Student: The target is a MIP18 family-like domain-containing protein from Hyphomicrobiales.

Target sequence: MEPKQLERIKACVREALRAVQDPELAVNLVDLGMIYAVEISDDGMVHVKMTTTTRGCPAAGFLTQAVQACIEEIEGVTGARVELTYEPEWKPEMAIPEVQAIFAAPSF

Starting binder: NKRKKIKALRRKFRRLMKGTKRAIAMLKEYEKKLNKAKKKGNGKSVRRAAIIIKYLEAVIESYDSRQEDFLRLLRELA

Here is the predicted structure of the unmutated complex.
Amino acid sequence: MEPKQLERIKACVREALRAVQDPELAVNLVDLGMIYAVEISDDGMVHVKMTTTTRGCPAAGFLTQAVQACIEEIEGVTGARVELTYEPEWKPEMAIPEVQAIFAAPSF
Amino acid sequence: NKRKKIKALRRKFRRLMKGTKRAIAMLKEYEKKLNKAKKKGNGKSVRRAAIIIKYLEAVIESYDSRQEDFLRLLRELA
Repeated sequence: MEPKQLERIKACVREALRAVQDPELAVNLVDLGMIYAVEISDDGMVHVKMTTTTRGCPAAGFLTQAVQACIEEIEGVTGARVELTYEPEWKPEMAIPEVQAIFAAPSF
Repeated sequence: NKRKKIKALRRKFRRLMKGTKRAIAMLKEYEKKLNKAKKKGNGKSVRRAAIIIKYLEAVIESYDSRQEDFLRLLRELA
């Protein structure tokens, strides 16, 4: 795969994932820091390592399937594999600063 | 205290409302993609759009349910 196409696919993956909202928090997966890694092979296979904000989230299966489908829409992607992991467990500090504010202030 | 609880619940409610609007906008976009894929006979694209639509419907339902919970709590605090 040419480097220019690789960079385009990486950017498209990030934008696709930024459009996916967490099923409990109305914040996208990228801004929440739920995407741990994105790797793209020379043959166009994409591997995403991600988490959920709560272990045992009941929507995790729907979420990972949606992530896979969104990535597979990208031109040049031959397939996608989504690995759900809790190593490390998600922490609010993994989100971008603007999102961290949701968790930091005691409402009380 | 009660005022701070109410303020926090209202913020959560507004965030879910905005998230619902975004999810509905995306749902409409994927409904168009589904129709386009059906017209072209692209079975893989049809399946992918259907998966995403199903997820978006689940998200909207989740946000609606959580908004109802927040409204109930706000009434109880009133």

All structures and binding outcomes here are computed estimates, and none has been measured.

The first design is L16K, where the binder's leucine only grazes target E24 and A26. Is it predicted to be affinity-enhancing, affinity-reducing or affinity-neutral?

Tutor: Strongly affinity-reducing, with no reliable docked arrangement. A charge is probably poorly tolerated against this target loop. The starting binder remains our template.

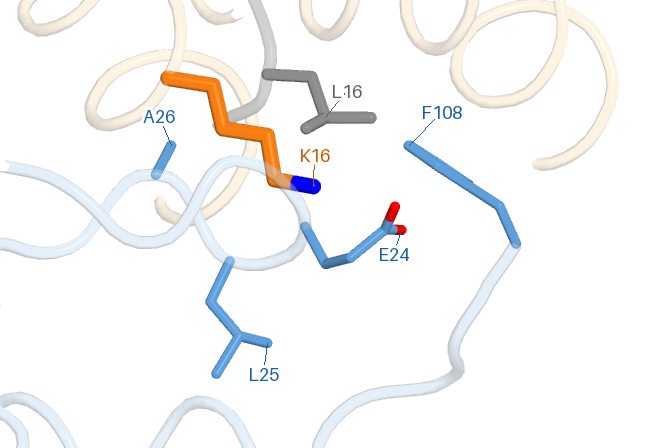
L16K near target E24, L25, A26 and F108, with the old side chain gray, the new one orange and target residues blue. These views use one predicted model apiece and draw its polar contacts as dashes; a bond that most other predictions lack is treated as absent in the text.

Student: Next come R22Q, M26Q and R48K. Binder R22 hydrogen-bonds to target Q21 and the A26 backbone, M26 touches target A19, and R48 meets target A69 and E72. What is the predicted effect?

Tutor: Negative, heavily so. The complex becomes uncertain, and the blame cannot be divided among the changes.

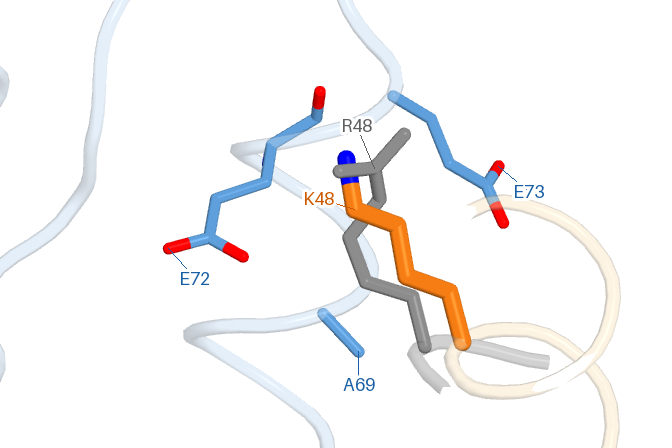
R48K beside target A69, E72 and E73.

Student: Binder Y63 lies along target Q21 and P23 through A26, hydrogen-bonding to the D22 and L25 backbones. Does Y63H make the modelled binder stickier?

Tutor: No, far less sticky. Histidine bonds to the target's P23 backbone and touches A26, while binder R22 loses target Q21. The smaller ring probably cannot span the loop as tyrosine does.

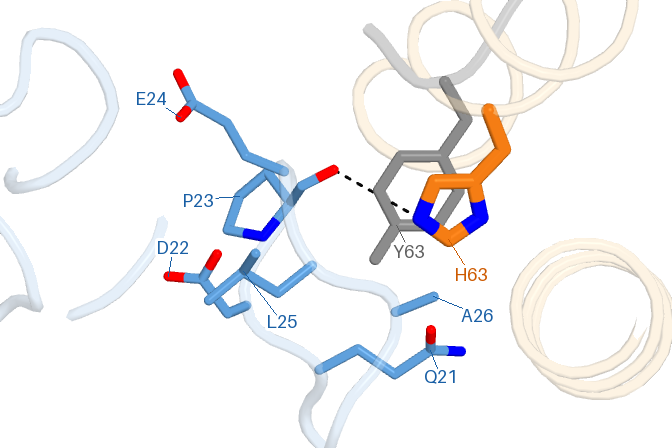
Y63H against target residues Q21 through A26.

Student: How would you categorise the prediction for L16F, replacing the leucine that brushes target E24 and A26?

Tutor: Affinity-enhancing. Phenylalanine rests against target E24, L25 and A26, suggesting that its flat, nonpolar ring fills space leucine left open. This design becomes the template.

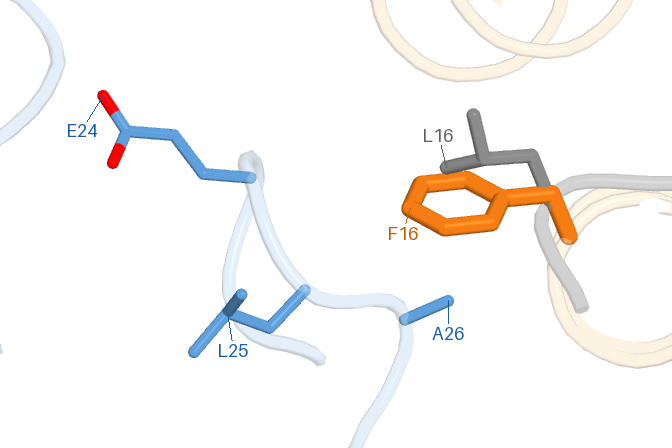
L16F beside target E24, L25 and A26.

Student: What is the computed effect of L9P, G19S and V59I? Binder L9 touches target F108, G19's backbone hydrogen-bonds to target Q21, and V59 meets target P23.

Tutor: Very negative, with no dependable placement. Proline may disrupt the first helix, and the other changes may crowd the loop, but none is tested alone.

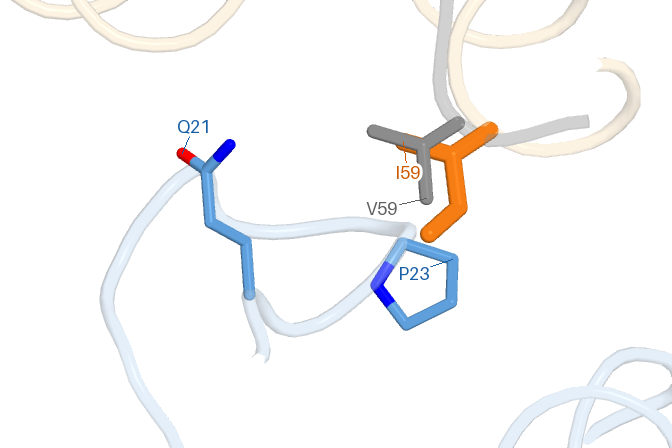
V59I near target Q21 and P23, with the variant laid onto the earlier design's pose.

Student: Are R11M, F16L and Y63F predicted to make it stickier? Binder R11 skims target A105, while F16 and Y63 cover the target's Q21 to A26 loop.

Tutor: No, much less sticky. The binder shifts: M11 meets target S107, F63 touches target E24, and L16 only brushes it. Giving up both the ring at 16 and the hydroxyl at 63 plausibly loosens the hold on the loop.

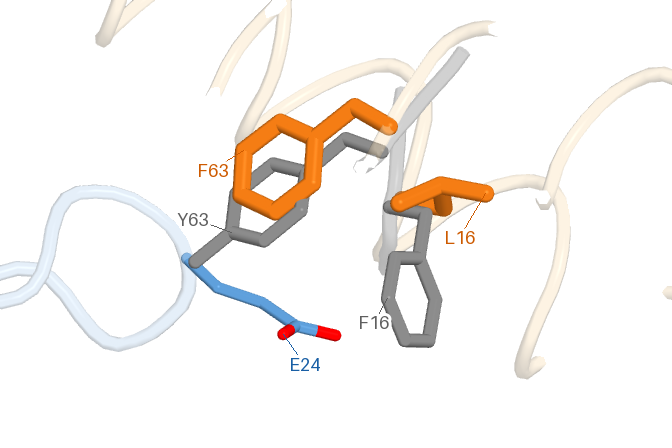
Y63F and F16L near target E24, with the old binder laid onto the new pose.

Student: Categorise the prediction for F16K, M26I and R48K. Binder F16 covers target E24 to A26, M26 grazes target A19 and C70, and R48 touches target A69 and E72.

Tutor: Sharply affinity-reducing, without a trustworthy complex. Lysine at 16 is a suspect given its earlier result, though the other changes may contribute.

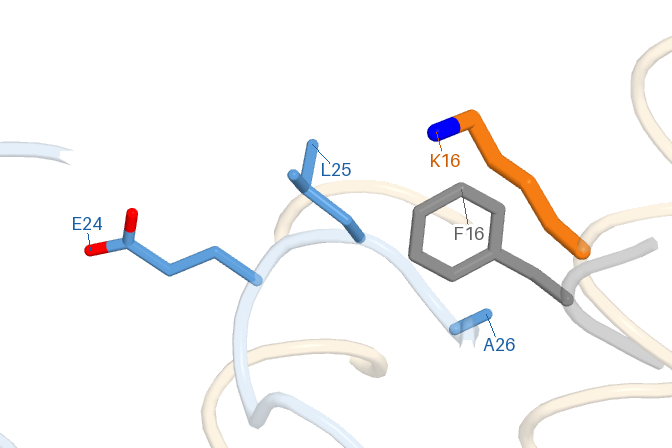
F16K near target E24, L25 and A26, with the variant laid onto the earlier design's pose.

Student: What effect is expected from A8V, Y63M and L73E? Binder A8 skims target P106, Y63 bonds to the target's D22 and A26 backbones, and L73 touches target F108.

Tutor: Strongly negative, and the docking is unresolved. Methionine lacks tyrosine's ring and hydroxyl, and glutamate puts a charge where leucine met an aromatic ring. Either could matter.

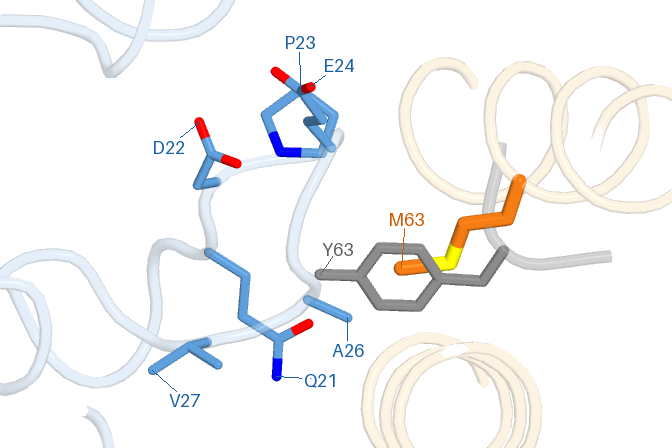
Y63M among target Q21, D22, P23, E24, A26 and V27.

Student: Do R22I, K36A and Y63Q make it stickier in the model? Binder R22 bonds to target Q21, K36 has no lasting target contact, and Y63 spans the loop.

Tutor: No, far less sticky. I22 hardly reaches target Q21, and A36 stays out of contact. Q63 bonds to target Q21 and touches A26, but lacks tyrosine's backbone bonds. Weakening two loop contacts together may explain the loss.

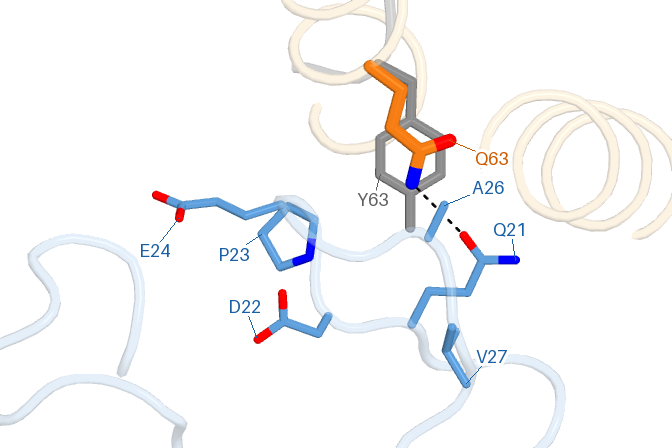
Y63Q among target Q21, D22, P23, E24, A26 and V27.

Student: Which predicted category fits A8R, F16W and L73I? Binder A8 grazes target P106, F16 lies against target E24 to A26, and L73 meets target F108.

Tutor: Affinity-reducing, by a wide margin. R8 reaches target P106, but I73 loses F108, and W16 trades phenylalanine's broad contact for a bond to the target's E24 backbone. Tryptophan may be too bulky, though it is not tested separately.

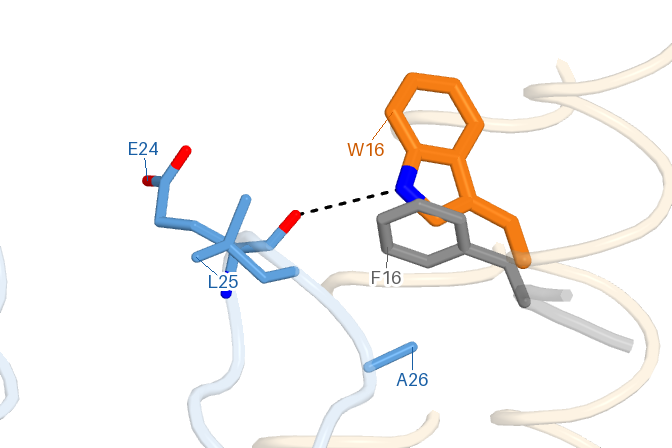
F16W beside target E24, L25 and A26.

Student: What is the predicted effect of K12R, R15Y and A23G? Binder K12 bonds to the target's P106 backbone and touches F108. Binder R15 bonds to the target's L25 backbone and touches I102, and A23 brushes target Q21.

Tutor: Negative. R12 meets target F103, Y15 contacts target V27, I102 and F103, and G23 still brushes target Q21. The new packing may not repay the lost hydrogen bonds, and glycine can destabilise a helix.

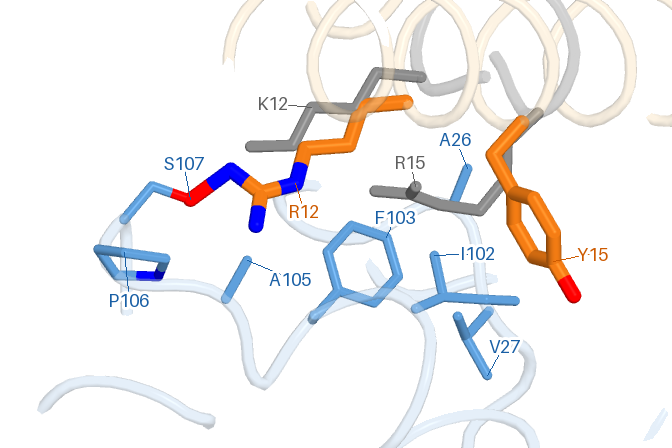
R15Y and K12R near target A26, V27, I102, F103 and A105 through S107.

Student: Should we expect a stickier binder from R15L, Y63S and L73N? Binder R15 contacts target L25 and I102, Y63 spans the loop, and L73 touches target F108.

Tutor: No, much less sticky. L15 meets target E98 and I102, and N73 keeps target F108. S63 has no stable contact, and binder G19 and R22 lose their bonds to target Q21. Serine is probably too short, though it may share the blame.

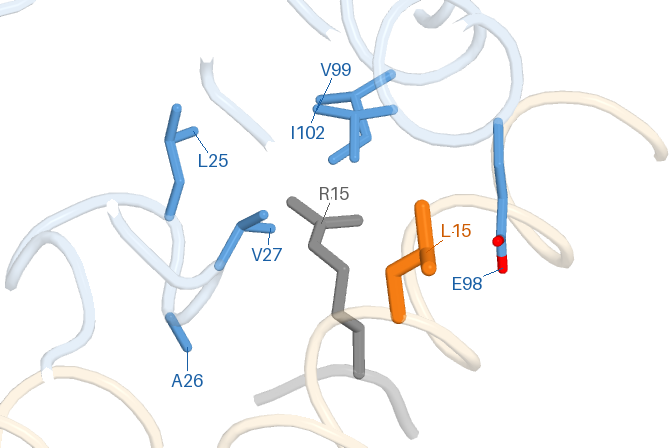
R15L near target L25, A26, V27, E98, V99 and I102.

Student: Categorise the prediction for Y63Q alone, replacing the tyrosine that touches target Q21, P23 and A26 and bonds to the loop backbone.

Tutor: Affinity-reducing. Glutamine again bonds to target Q21 and touches A26, apparently a poor substitute for tyrosine's broad fit. The drop is milder than with R22I and K36A added, so that pair likely cost something too.

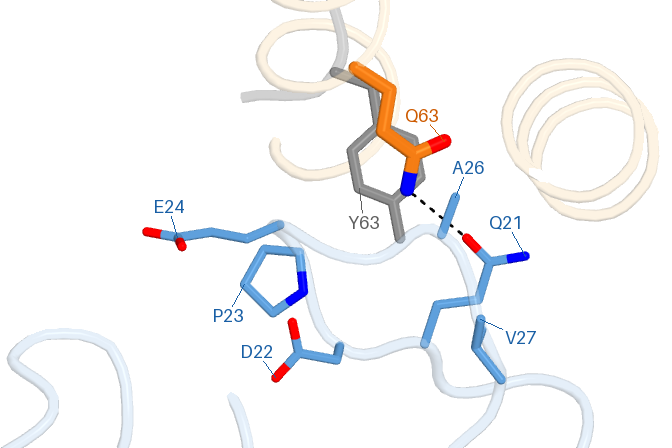
Y63Q beside target Q21, D22, P23, E24, A26 and V27.

Student: What is the computed effect of K5M, K12E and A58M? Binder K5 has no lasting contact in this template, K12 engages target P106 and F108, and A58 grazes target F62.

Tutor: Positive. M5 brushes target F108, E12 brushes target I102, and M58 lies against target A59 and F62. Binder R48 gains a salt bridge to target E73, while Y30 and K33 lose their bonds to it. Methionine covering a hydrophobic patch is a plausible reason, but no change is isolated. All three enter the template.

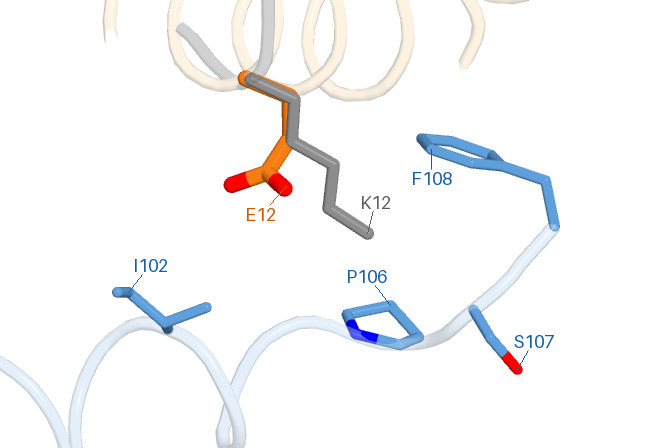
K12E near target I102, P106, S107 and F108.

Student: Binder Y30 now only skims target C70 and E73. Does Y30H make the modelled binder stickier?

Tutor: No, about equally sticky. H30 hydrogen-bonds to target E73 and binder K33 regains its salt bridge there, but R48 loses its own. The exchange seems to cancel out, and the template keeps Y30.

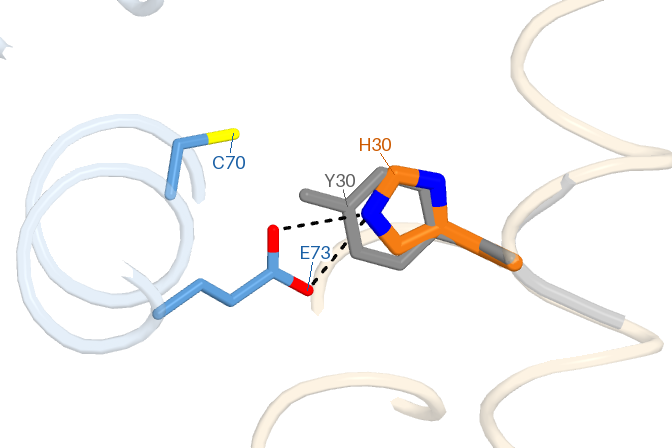
Y30H beside target C70 and E73.

Student: Which predicted category fits G19K, I52V and M58L? Binder G19's backbone bonds to target Q21, I52 touches target A69 and C70, and M58 meets target A59 and F62.

Tutor: Severely affinity-reducing, with no credible docking. Lysine may crowd target Q21, and the shorter side chains may leave gaps, but these effects cannot be separated.

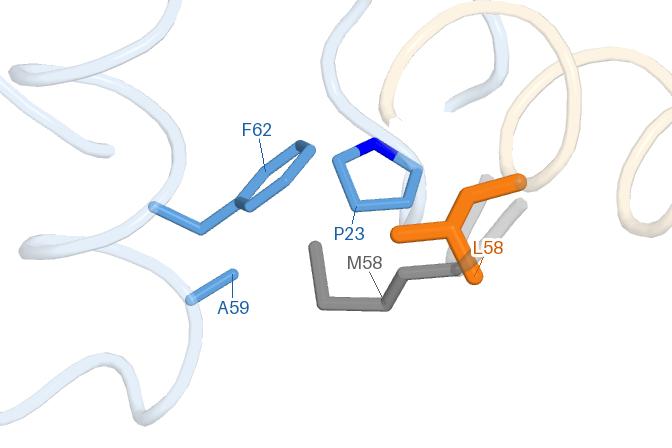
M58L near target P23, A59 and F62.

Student: Which design is best overall, and what does this target want?

Tutor: The predicted best, with a confidently modelled interface, carries K5M, K12E, L16F and A58M: NKRKMIKALRREFRRFMKGTKRAIAMLKEYEKKLNKAKKKGNGKSVRRAAIIIKYLEMVIESYDSRQEDFLRLLRELA

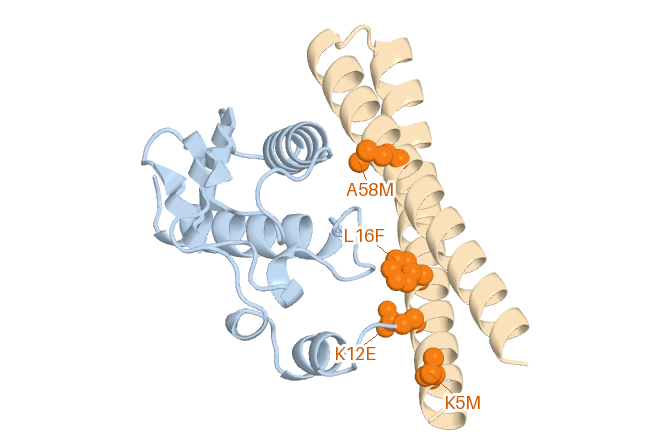
The final complex, with the target pale blue, the binder pale orange and side chains that differ from the start as orange spheres.

Tutor: The predictions favor a close fit around the target's Q21 to A26 loop. The clearest evidence is for phenylalanine at binder position 16 and tyrosine at 63, offering flat packing surfaces and, from tyrosine, a hydrogen bond to the backbone. Binder G19, R22, Y55, V59 and S62 complete that grip.

Along the target's helix, they favor nonpolar or aromatic side chains at binder I52, Y55 and M58, covering target F62, L63, A66, A69 and C70, with binder R48 pairing with target E73. Binder A8 and L9 meet target F108, and R15 meets target I102. These preferences are less certain, since none is tested alone.

The predictions argue against lysine at 16 and any of the tested replacements for Y63. More tentatively, they disfavor tryptophan at 16, enlarging G19 and removing R22.